# Interface mutations in a minibinder against a DUF6271 family protein

The target was a DUF6271 family protein from Vibrio lentus.

Target sequence: MRNVCLSLPTNRECKEAIKLLAYEAEYANRKFDINIKLLILDTSPKLVAQDNQSVLQSLKNDLSIEIIYLNEKEQDKLISDIIKNSGVEKPEKATYLMSPKGVSYGACTNRAFLISSAMGCDILLRAGFHFE

Starting binder sequence: MKTTEEKAKEIQKELSSRGLKVEAFPVGEDGPFSEPVGALLSEVEYYKKKYNPSEEQLEIFKKLEKPAEEINEEDLEKIGSFLKKLKN

Here is the predicted structure of the unmutated complex.
């Protein structure tokens, strides 16, 4: 059985996209013999991020899949921990290169790859729309 | 049993037929983030397409098109400097 991560990077309001992806992940979990998780990587301003996160309580009650929400601070901490545990010779340099401040266009995709691998996933599905 | 890549493409095709565009990637041992260098290489390709890099910058990109275990510490420092310069 494959472990699958469906990722949504966002920097803006996206409650409808979160709902869409959550239901599609549930569909895929039932349709295929897989274990799917929804990973939301949110770099929105604090109030927008809180609003995006608020939809998850209703979804978790309705759906069987695991939904993981990380704001920017939580992403930074998790990425730092993964890199330190990886054994790479210069973890500070690797952390900088994964930083959204330096390389914002690609960094969320790179973070999705790293986090999904650390969670033990075999497949990453990256959502290709900029929500709405 | 299907390979991981075949399974990933199957899921991608099904979700696309339902109107959800996703890109599917195998991850883990053979994926670009088996090490942090793989994640960096994805980012470099994005910036390479967006900017018109010099010949020196192109040589850095060419070094990054090799297996991650062949990328040394000096290469990582050059990549970091290049990306920082693009922000400024």
């Amino acid at each position: 059985m494959r472990n699958v991560c469906l990722s949504l990077p966002t920097n803006r309001e996206c409650k409808e996209a979160i709902k869409l992806l959550a239901y599609e992940a549930e569909y895929a979990n039932r349709k295929f013999d897989i274990n799917i998780k929804l990973l939301i990587l949110d770099t929105s301003p604090k109030l927008v991020a809180q609003d995006n996160q608020s939809v998850l309580q209703s979804l978790k009650n309705d759906l069987s899949i695991e939904i993981i929400y990380l704001n920017e601070k939580e992403q930074d901490k998790l990425i730092s921990d993964i890199i330190k545990n990886s054994g790479v010779e210069k973890p500070e340099k690797a952390t900088y290169l994964m930083s959204p401040k330096g390389v914002s266009y690609g960094a969320c995709t790179n973070r999705a790859f790293l986090i999904s691998s650390a969670m033990g996933c075999d497949i990453l599905l990256r959502a290709g729309f900029h929500f709405e | 049993m299907k390979t991981t890549e075949e399974k990933a493409k199957e899921i991608q095709k099904e979700l696309s037929s339902r109107g959800l565009k996703v890109e599917a990637f195998p991850v883990g041992e053979d994926g670009p983030f088996s090490e942090p260098v793989g994640a960096l290489l994805s980012e470099v390709e994005y910036y390479k397409k967006k900017y018109n890099p010099s010949e020196e910058q192109l040589e850095i990109f060419k070094k990054l098109e090799k297996p991650a275990e062949e990328i040394n510490e000096e290469d990582l420092e050059k990549i970091g400097s290049f990306l920082k310069k693009l922000k400024n």

All structures and effects of mutations were inferred from computer predictions, not measured.

## Helix 1 and accompanying positions

The first mutant, with threonine in place of Glu14 and tryptophan in place of Lys84, was predicted to bind far more weakly than the starting design, which remained the running best. Binder Glu14 had hydrogen-bonded to target Tyr27 and lain against that ring and target Phe32, whereas Lys84 had no stable contact. The mutant could not be placed reliably on the target. Threonine may have been too short to reach the rings.

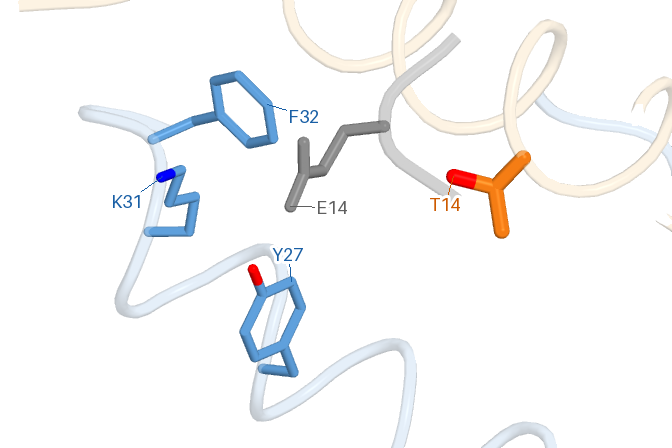
Threonine in place of Glu14, overlaid on the earlier pose, with the old side chain gray, the new one orange and target Tyr27, Lys31 and Phe32 blue. The close-ups each come from a single predicted structure, whose polar contacts are dashed; the text follows the consensus of the predictions, so the two can differ.

Leucine in place of Glu10, with glutamate in place of Phe33, seemed to hurt predicted binding severely and was not kept. Binder Glu10 had rested on target Phe32, and binder Phe33, in helix 2, on target Phe113. No dependable complex emerged. A charge beside the target's aromatic ring was a plausible cost, although neither mutation was tested alone.

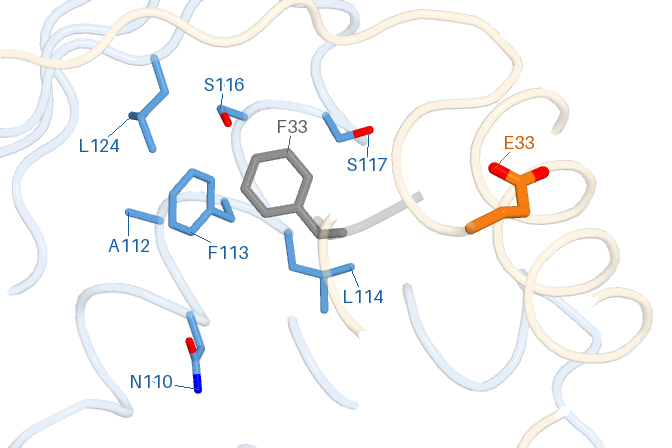
Glutamate in place of Phe33, overlaid on the earlier pose, with target Phe113, Leu114 and Ser117.

With isoleucine in place of Arg18, histidine in place of Pro26 and aspartate in place of Glu77, predicted affinity fell sharply, and the mutant was discarded. Arg18 had formed a salt bridge with target Glu24 and leaned on target Tyr27, while the other two positions made little or no contact. The new binding geometry was uncertain, but isoleucine could not have supplied that charge pair.

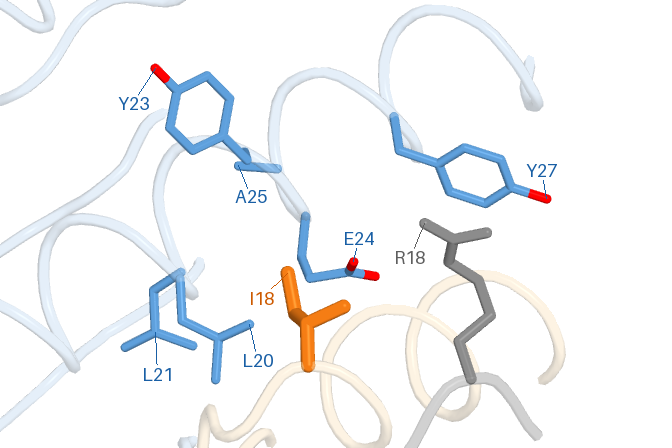
Isoleucine in place of Arg18, overlaid on the earlier pose, with target Glu24 and Tyr27.

The next mutant carried glutamate in place of Lys7, serine in place of both Lys21 and Ala39, and alanine in place of Leu40. By the model's reckoning, it was a weaker binder than the running best. Lys7 had lain against target Phe32 and Ile123, and Lys21 had made a backbone hydrogen bond with target Gly128; the other two were scarcely engaged. Glutamate may have suited the nonpolar patch less well than lysine's longer hydrocarbon stem, but no reliable structure was available to check this.

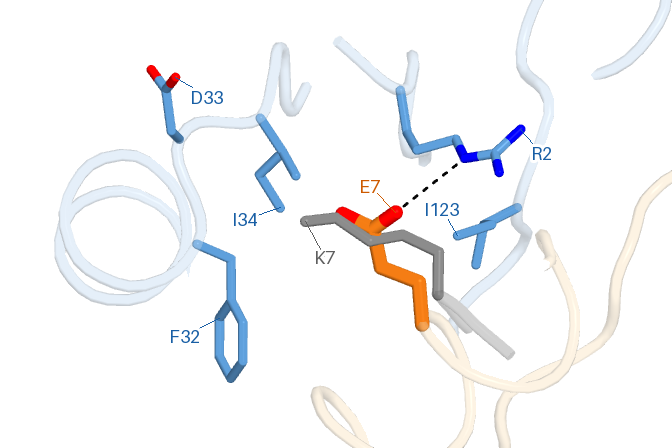
Glutamate in place of Lys7, with target Arg2, Phe32 and Ile123.

## The central helices and the loops flanking the strand

Within the binder, aspartate in place of both Leu40 and Glu43, with phenylalanine in place of Tyr46, decreased predicted affinity and was not retained. Of these helix 2 residues, only Glu43 had even grazed the target, at Leu97. The mutant's placement was uncertain, and the old contacts did not explain the loss.

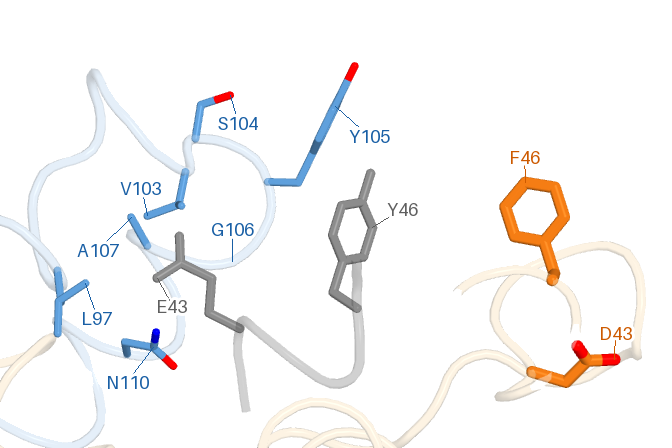
Phenylalanine in place of Tyr46 and aspartate in place of Glu43, overlaid on the earlier pose, with target Leu97, Tyr105 and Gly106.

A mutant with isoleucine in place of Thr3 and tyrosine in place of Val27 was expected to bind much more weakly than the running best. Thr3 had only brushed target Arg2. Val27, just beyond the binder's strand, had nestled among target Phe113, Cys121, Asp122 and Ile123, pairing its backbone with that of Asp122. Tyrosine may have been harder to accommodate in this arrangement, though the complex was too uncertain to show it.

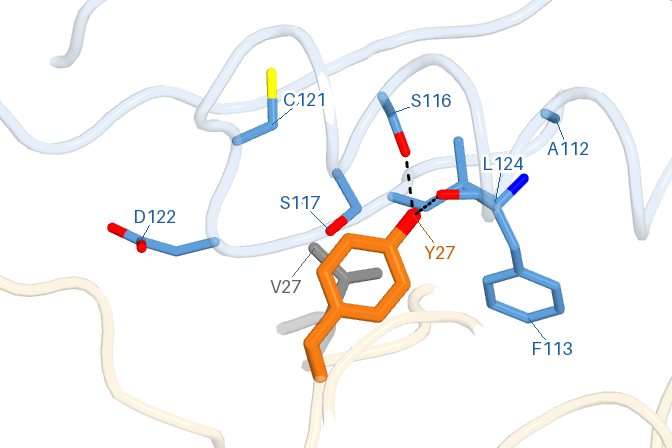
Tyrosine in place of Val27, with target Phe113, Cys121 and Asp122.

Isoleucine in place of Glu10, serine in place of both Lys50 and Lys87, and threonine in place of Glu77 together appeared very damaging to modelled binding, so the starting design stayed the running best. Only Glu10 had held a steady contact, with target Phe32, and the mutant found no convincing position. Both mutants with a hydrophobic residue at binder position 10 had thus fared poorly, but each carried other mutations.

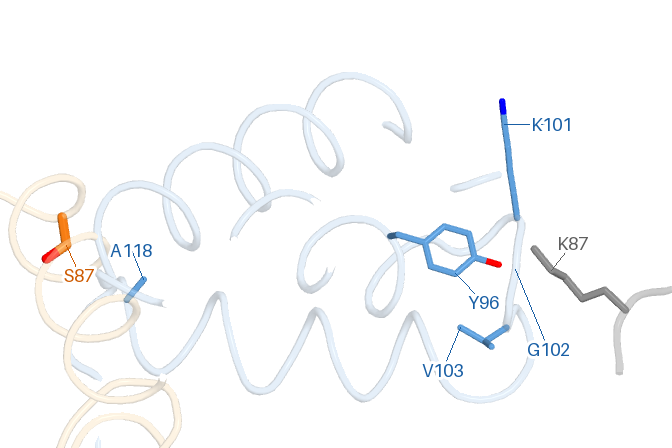
Serine in place of Lys87, overlaid on the earlier pose, with target Tyr96, Lys101 and Ala118.

With proline in place of Ala39, glutamate in place of Ile60 and alanine in place of Pro67, predicted affinity rose, and this mutant became the running best. The binder shifted on the target. In helix 3, Ala67 now met target Tyr96 and Glu60 skimmed target Tyr96, Val103 and Ser104, where neither predecessor had been engaged. Position 39 traded a faint contact with target Met98 for one with Phe113. Binder Phe33, Leu64 and Ile71 also reached target Met98, Gly106 and Ala94, respectively. Removing a proline may have helped helix 3 settle against the target, but the three effects could not be separated.

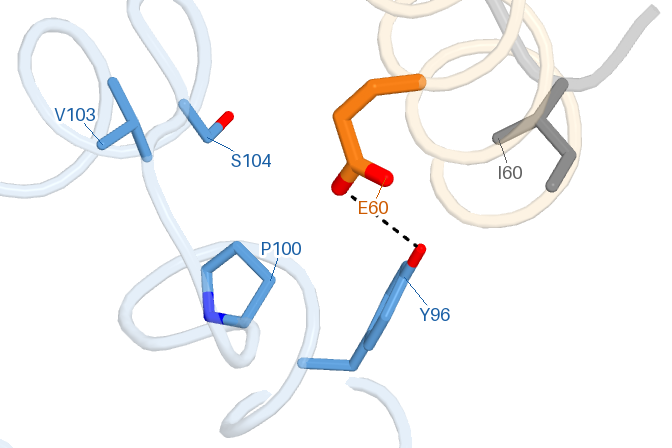
Glutamate in place of Ile60, with the old binder overlaid on the new pose and target Tyr96, Val103 and Ser104 shown.

By the model's estimate, asparagine in place of Lys21 and isoleucine in place of Pro36 made a stronger binder than the running best, and both were carried forward. Asn21 restored the backbone hydrogen bond with target Gly128 that Lys21 had lacked after the shift. The backbone of Ile36 bonded to target Asn110, where proline had made no lasting contact, perhaps because proline has no amide hydrogen to donate. Binder Val27, Glu35 and Tyr46 gained contacts with target Ser117, Phe113 and His130, respectively, while the loops flanking the strand lost some packing.

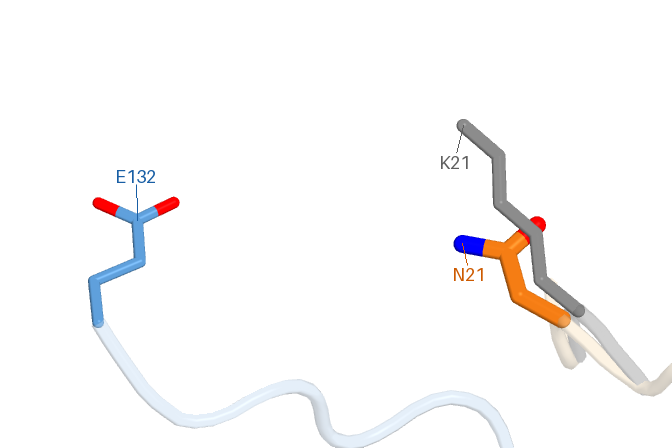
Asparagine in place of Lys21, with target Glu132.

## The face of helix 2 and its surroundings

Putting phenylalanine in place of Tyr46 and tyrosine in place of Lys63 lowered the binder's computed affinity, and neither was kept. Tyr63 sat more fully against target Tyr96 than lysine had, but Phe46 lost target His130. Binder Asn21 also lost its backbone bond, and Pro39 its packing against target Thr109 and Phe113. The hydroxyl of Tyr46 may have helped position helix 2, although it had shown no hydrogen bond to the target.

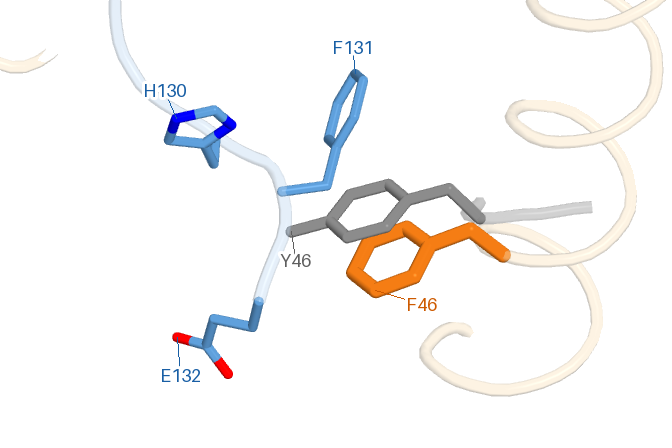
Phenylalanine in place of Tyr46, with target His130, Phe131 and Glu132.

The mutant with proline in place of Ile36 and glutamate in place of Tyr51 was predicted to bind more weakly than the running best. Restoring proline removed the backbone bond to target Asn110, consistent with the earlier inference. Tyr51 had rested against target Glu132, whereas Glu51 made no stable contact, possibly because the like charges repelled. New hydrogen bonds from binder Glu43 and Asn72 to target Gly106 and Glu89 evidently did not compensate.

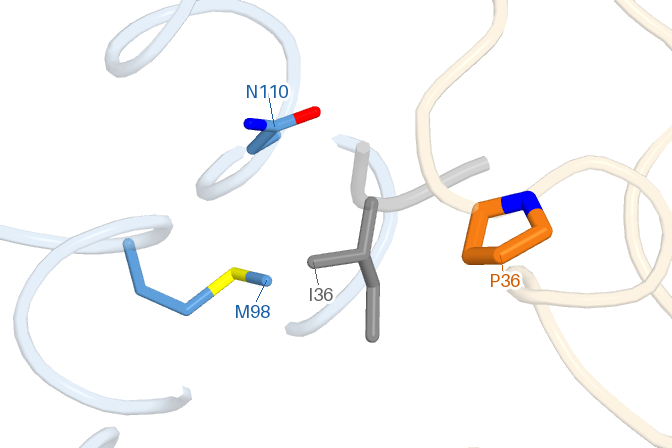
Proline in place of Ile36, with target Met98 and Asn110.

Tyrosine in place of Val27, glutamine in place of Tyr46, glycine in place of Tyr51 and methionine in place of Glu60 seemed to hurt predicted binding and were dropped. Tyr27 was accommodated this time, keeping the backbone pairing with target Asp122 and adding a hydrogen bond to target Ser116. Position 60 moved from target Lys101 to Val103. Gln46 and Gly51, however, lost target His130 and Glu132, which suggested that removing the two aromatic rings was the greater cost.

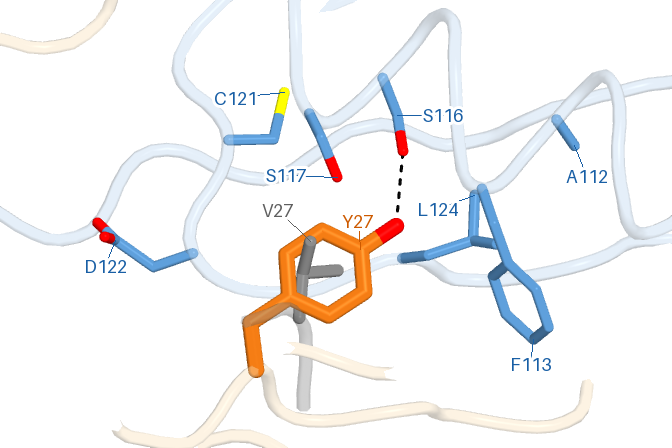
Tyrosine in place of Val27, with target Phe113, Ser116 and Asp122.

With methionine in place of Leu40 and aspartate in place of Glu43, computed affinity went down, leaving the running best unchanged. Both positions had by now joined the interface, Leu40 against target Leu97 and Pro100, and Glu43 against target Tyr105 and Gly106. Met40 only grazed target Thr109 and Arg126, and Asp43 was disengaged. Leucine's branched shape and glutamate's extra reach probably fitted this surface better.

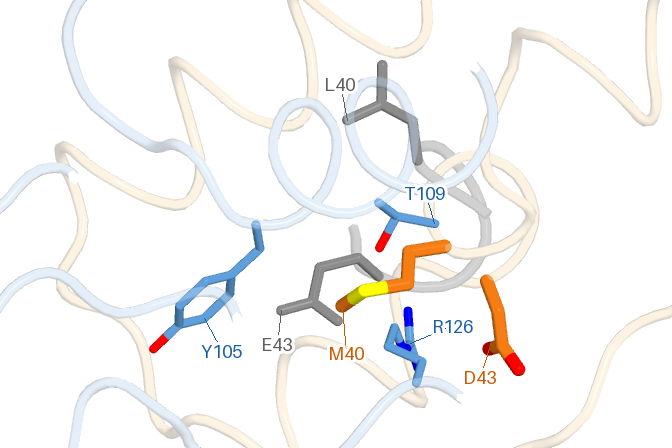
Methionine in place of Leu40 and aspartate in place of Glu43, with the old binder overlaid on the new pose and target Tyr105, Thr109 and Arg126 shown.

Another mutant combined leucine in place of Glu14, glycine in place of Glu35, phenylalanine in place of Leu40 and glutamate in place of Tyr46. The model judged it a far weaker binder than the running best. Leu14 still touched target Tyr27 but lost the hydrogen bond to it and the contact with target Phe32. Gly35 scarcely reached target Phe113, Phe40 left target Leu97 and Pro100 for Gly106 and Asn110, and Glu46 lost target His130. The binder's N-terminus also gave up its hydrogen bonds to target Arg2, so the damage appeared widely distributed.

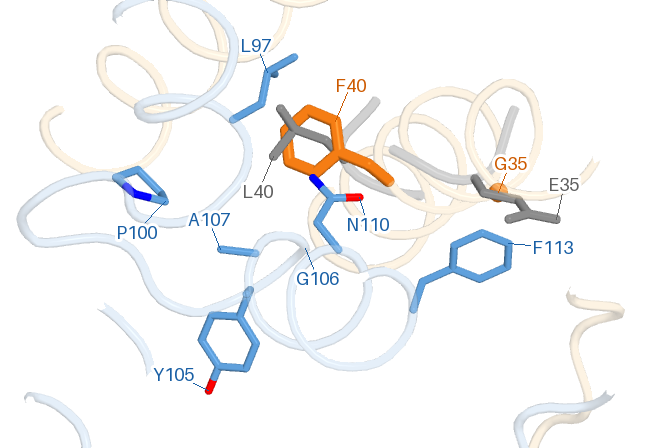
Phenylalanine in place of Leu40 and glycine in place of Glu35, with target Leu97, Gly106, Asn110 and Phe113.

Within the binder, tyrosine in place of Leu40 and phenylalanine in place of Asp75 greatly decreased predicted affinity and were rejected. Tyr40, like phenylalanine before it, moved from target Leu97 and Pro100 to Gly106. Asp75, in helix 4, had lain against target Val88 and Glu89 and hydrogen-bonded to the backbone of target Glu89 and Lys90. Phe75 touched target Ala94 instead, and its inability to make those bonds probably added to the loss.

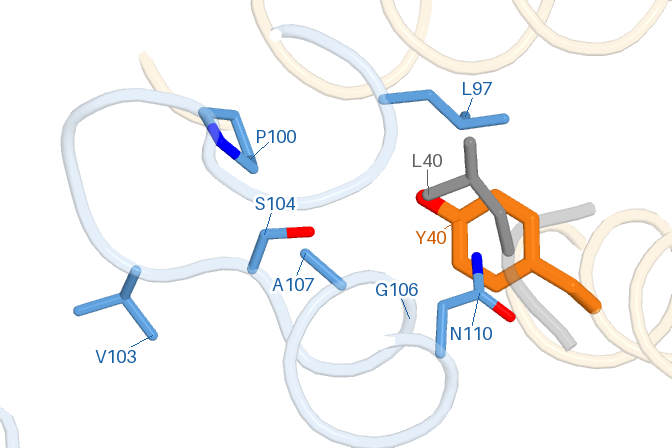
Tyrosine in place of Leu40, with target Leu97, Pro100 and Gly106.

## The strand and helix 4

A mutant with tyrosine in place of both Phe25 and Phe82, leucine in place of Pro26 and isoleucine in place of Val44 was expected to bind more strongly than the running best, and replaced it. In the strand, Tyr25 kept its contacts with target Phe113 and Leu124, including backbone pairing with the latter, and also reached target Thr109. Leu26 remained marginal, Ile44 stayed off the interface, and Tyr82 retained target Ile82, Asn85 and Ser86. Elsewhere, some packing was gained and some lost. Tyrosine's added reach or the removal of a strand proline may have helped, but neither was isolated.

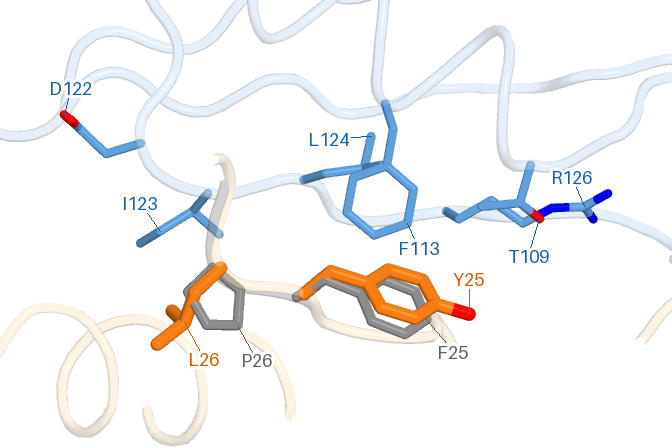
Tyrosine in place of Phe25 and leucine in place of Pro26, with target Thr109, Phe113, Asp122 and Leu124.

Glutamine in place of Arg18, phenylalanine in place of Glu23 and tyrosine in place of Asp75 appeared to harm modelled binding badly and were not adopted. No trustworthy complex was obtained. Glu23 had paired with target Arg126 through its backbone, which phenylalanine could in principle preserve. Likelier causes were the loss of the Arg18 salt bridge to target Glu24 and of the Asp75 bonds to target Glu89 and Lys90.

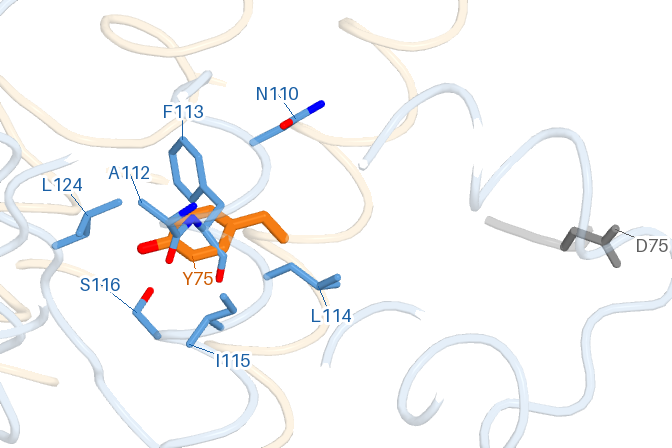
Tyrosine in place of Asp75, overlaid on the earlier pose, with target Asn110, Phe113 and Leu114.

## The whole interface

The best design overall carried Asn21, Tyr25, Leu26, Ile36, Pro39, Ile44, Glu60, Ala67 and Tyr82. It was predicted to bind far better than the starting design, with a confidently modelled interface.

Final binder sequence: MKTTEEKAKEIQKELSSRGLNVEAYLVGEDGPFSEIVGPLLSEIEYYKKKYNPSEEQLEEFKKLEKAAEEINEEDLEKIGSYLKKLKN

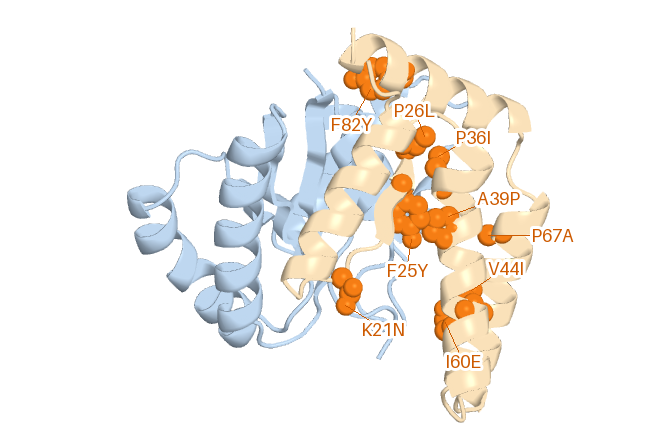
The final complex, with the target pale blue, the binder pale orange and side chains that differ from the start as orange spheres.

Because every mutant combined several mutations, the preferences at single positions remained inferences. In helix 1, the predictions favored long polar side chains: Glu10 and Glu14 against the target's Tyr27 and Phe32 patch, and Arg18 opposite target Glu24. Along the strand, they favored backbone pairing with target Asp122, Leu124 and Arg126, an aromatic residue at binder position 25 against target Phe113, and valine at 27.

In helix 2 and the following loop, they favored isoleucine over proline at 36, leucine at 40 against target Leu97, glutamate at 43, and tyrosines at 46 and 51 against target His130 and Glu132. A small Ala67 suited the surface around target Tyr96, Asp75 supplied hydrogen bonds to the target backbone at Glu89 and Lys90, and an aromatic residue at 82 covered target Asn85 and Ser86. The predictions argued against trading the polar anchors at binder positions 14, 18 and 75 for hydrophobic side chains, putting an aromatic ring at 40, or removing the tyrosines at 46 and 51.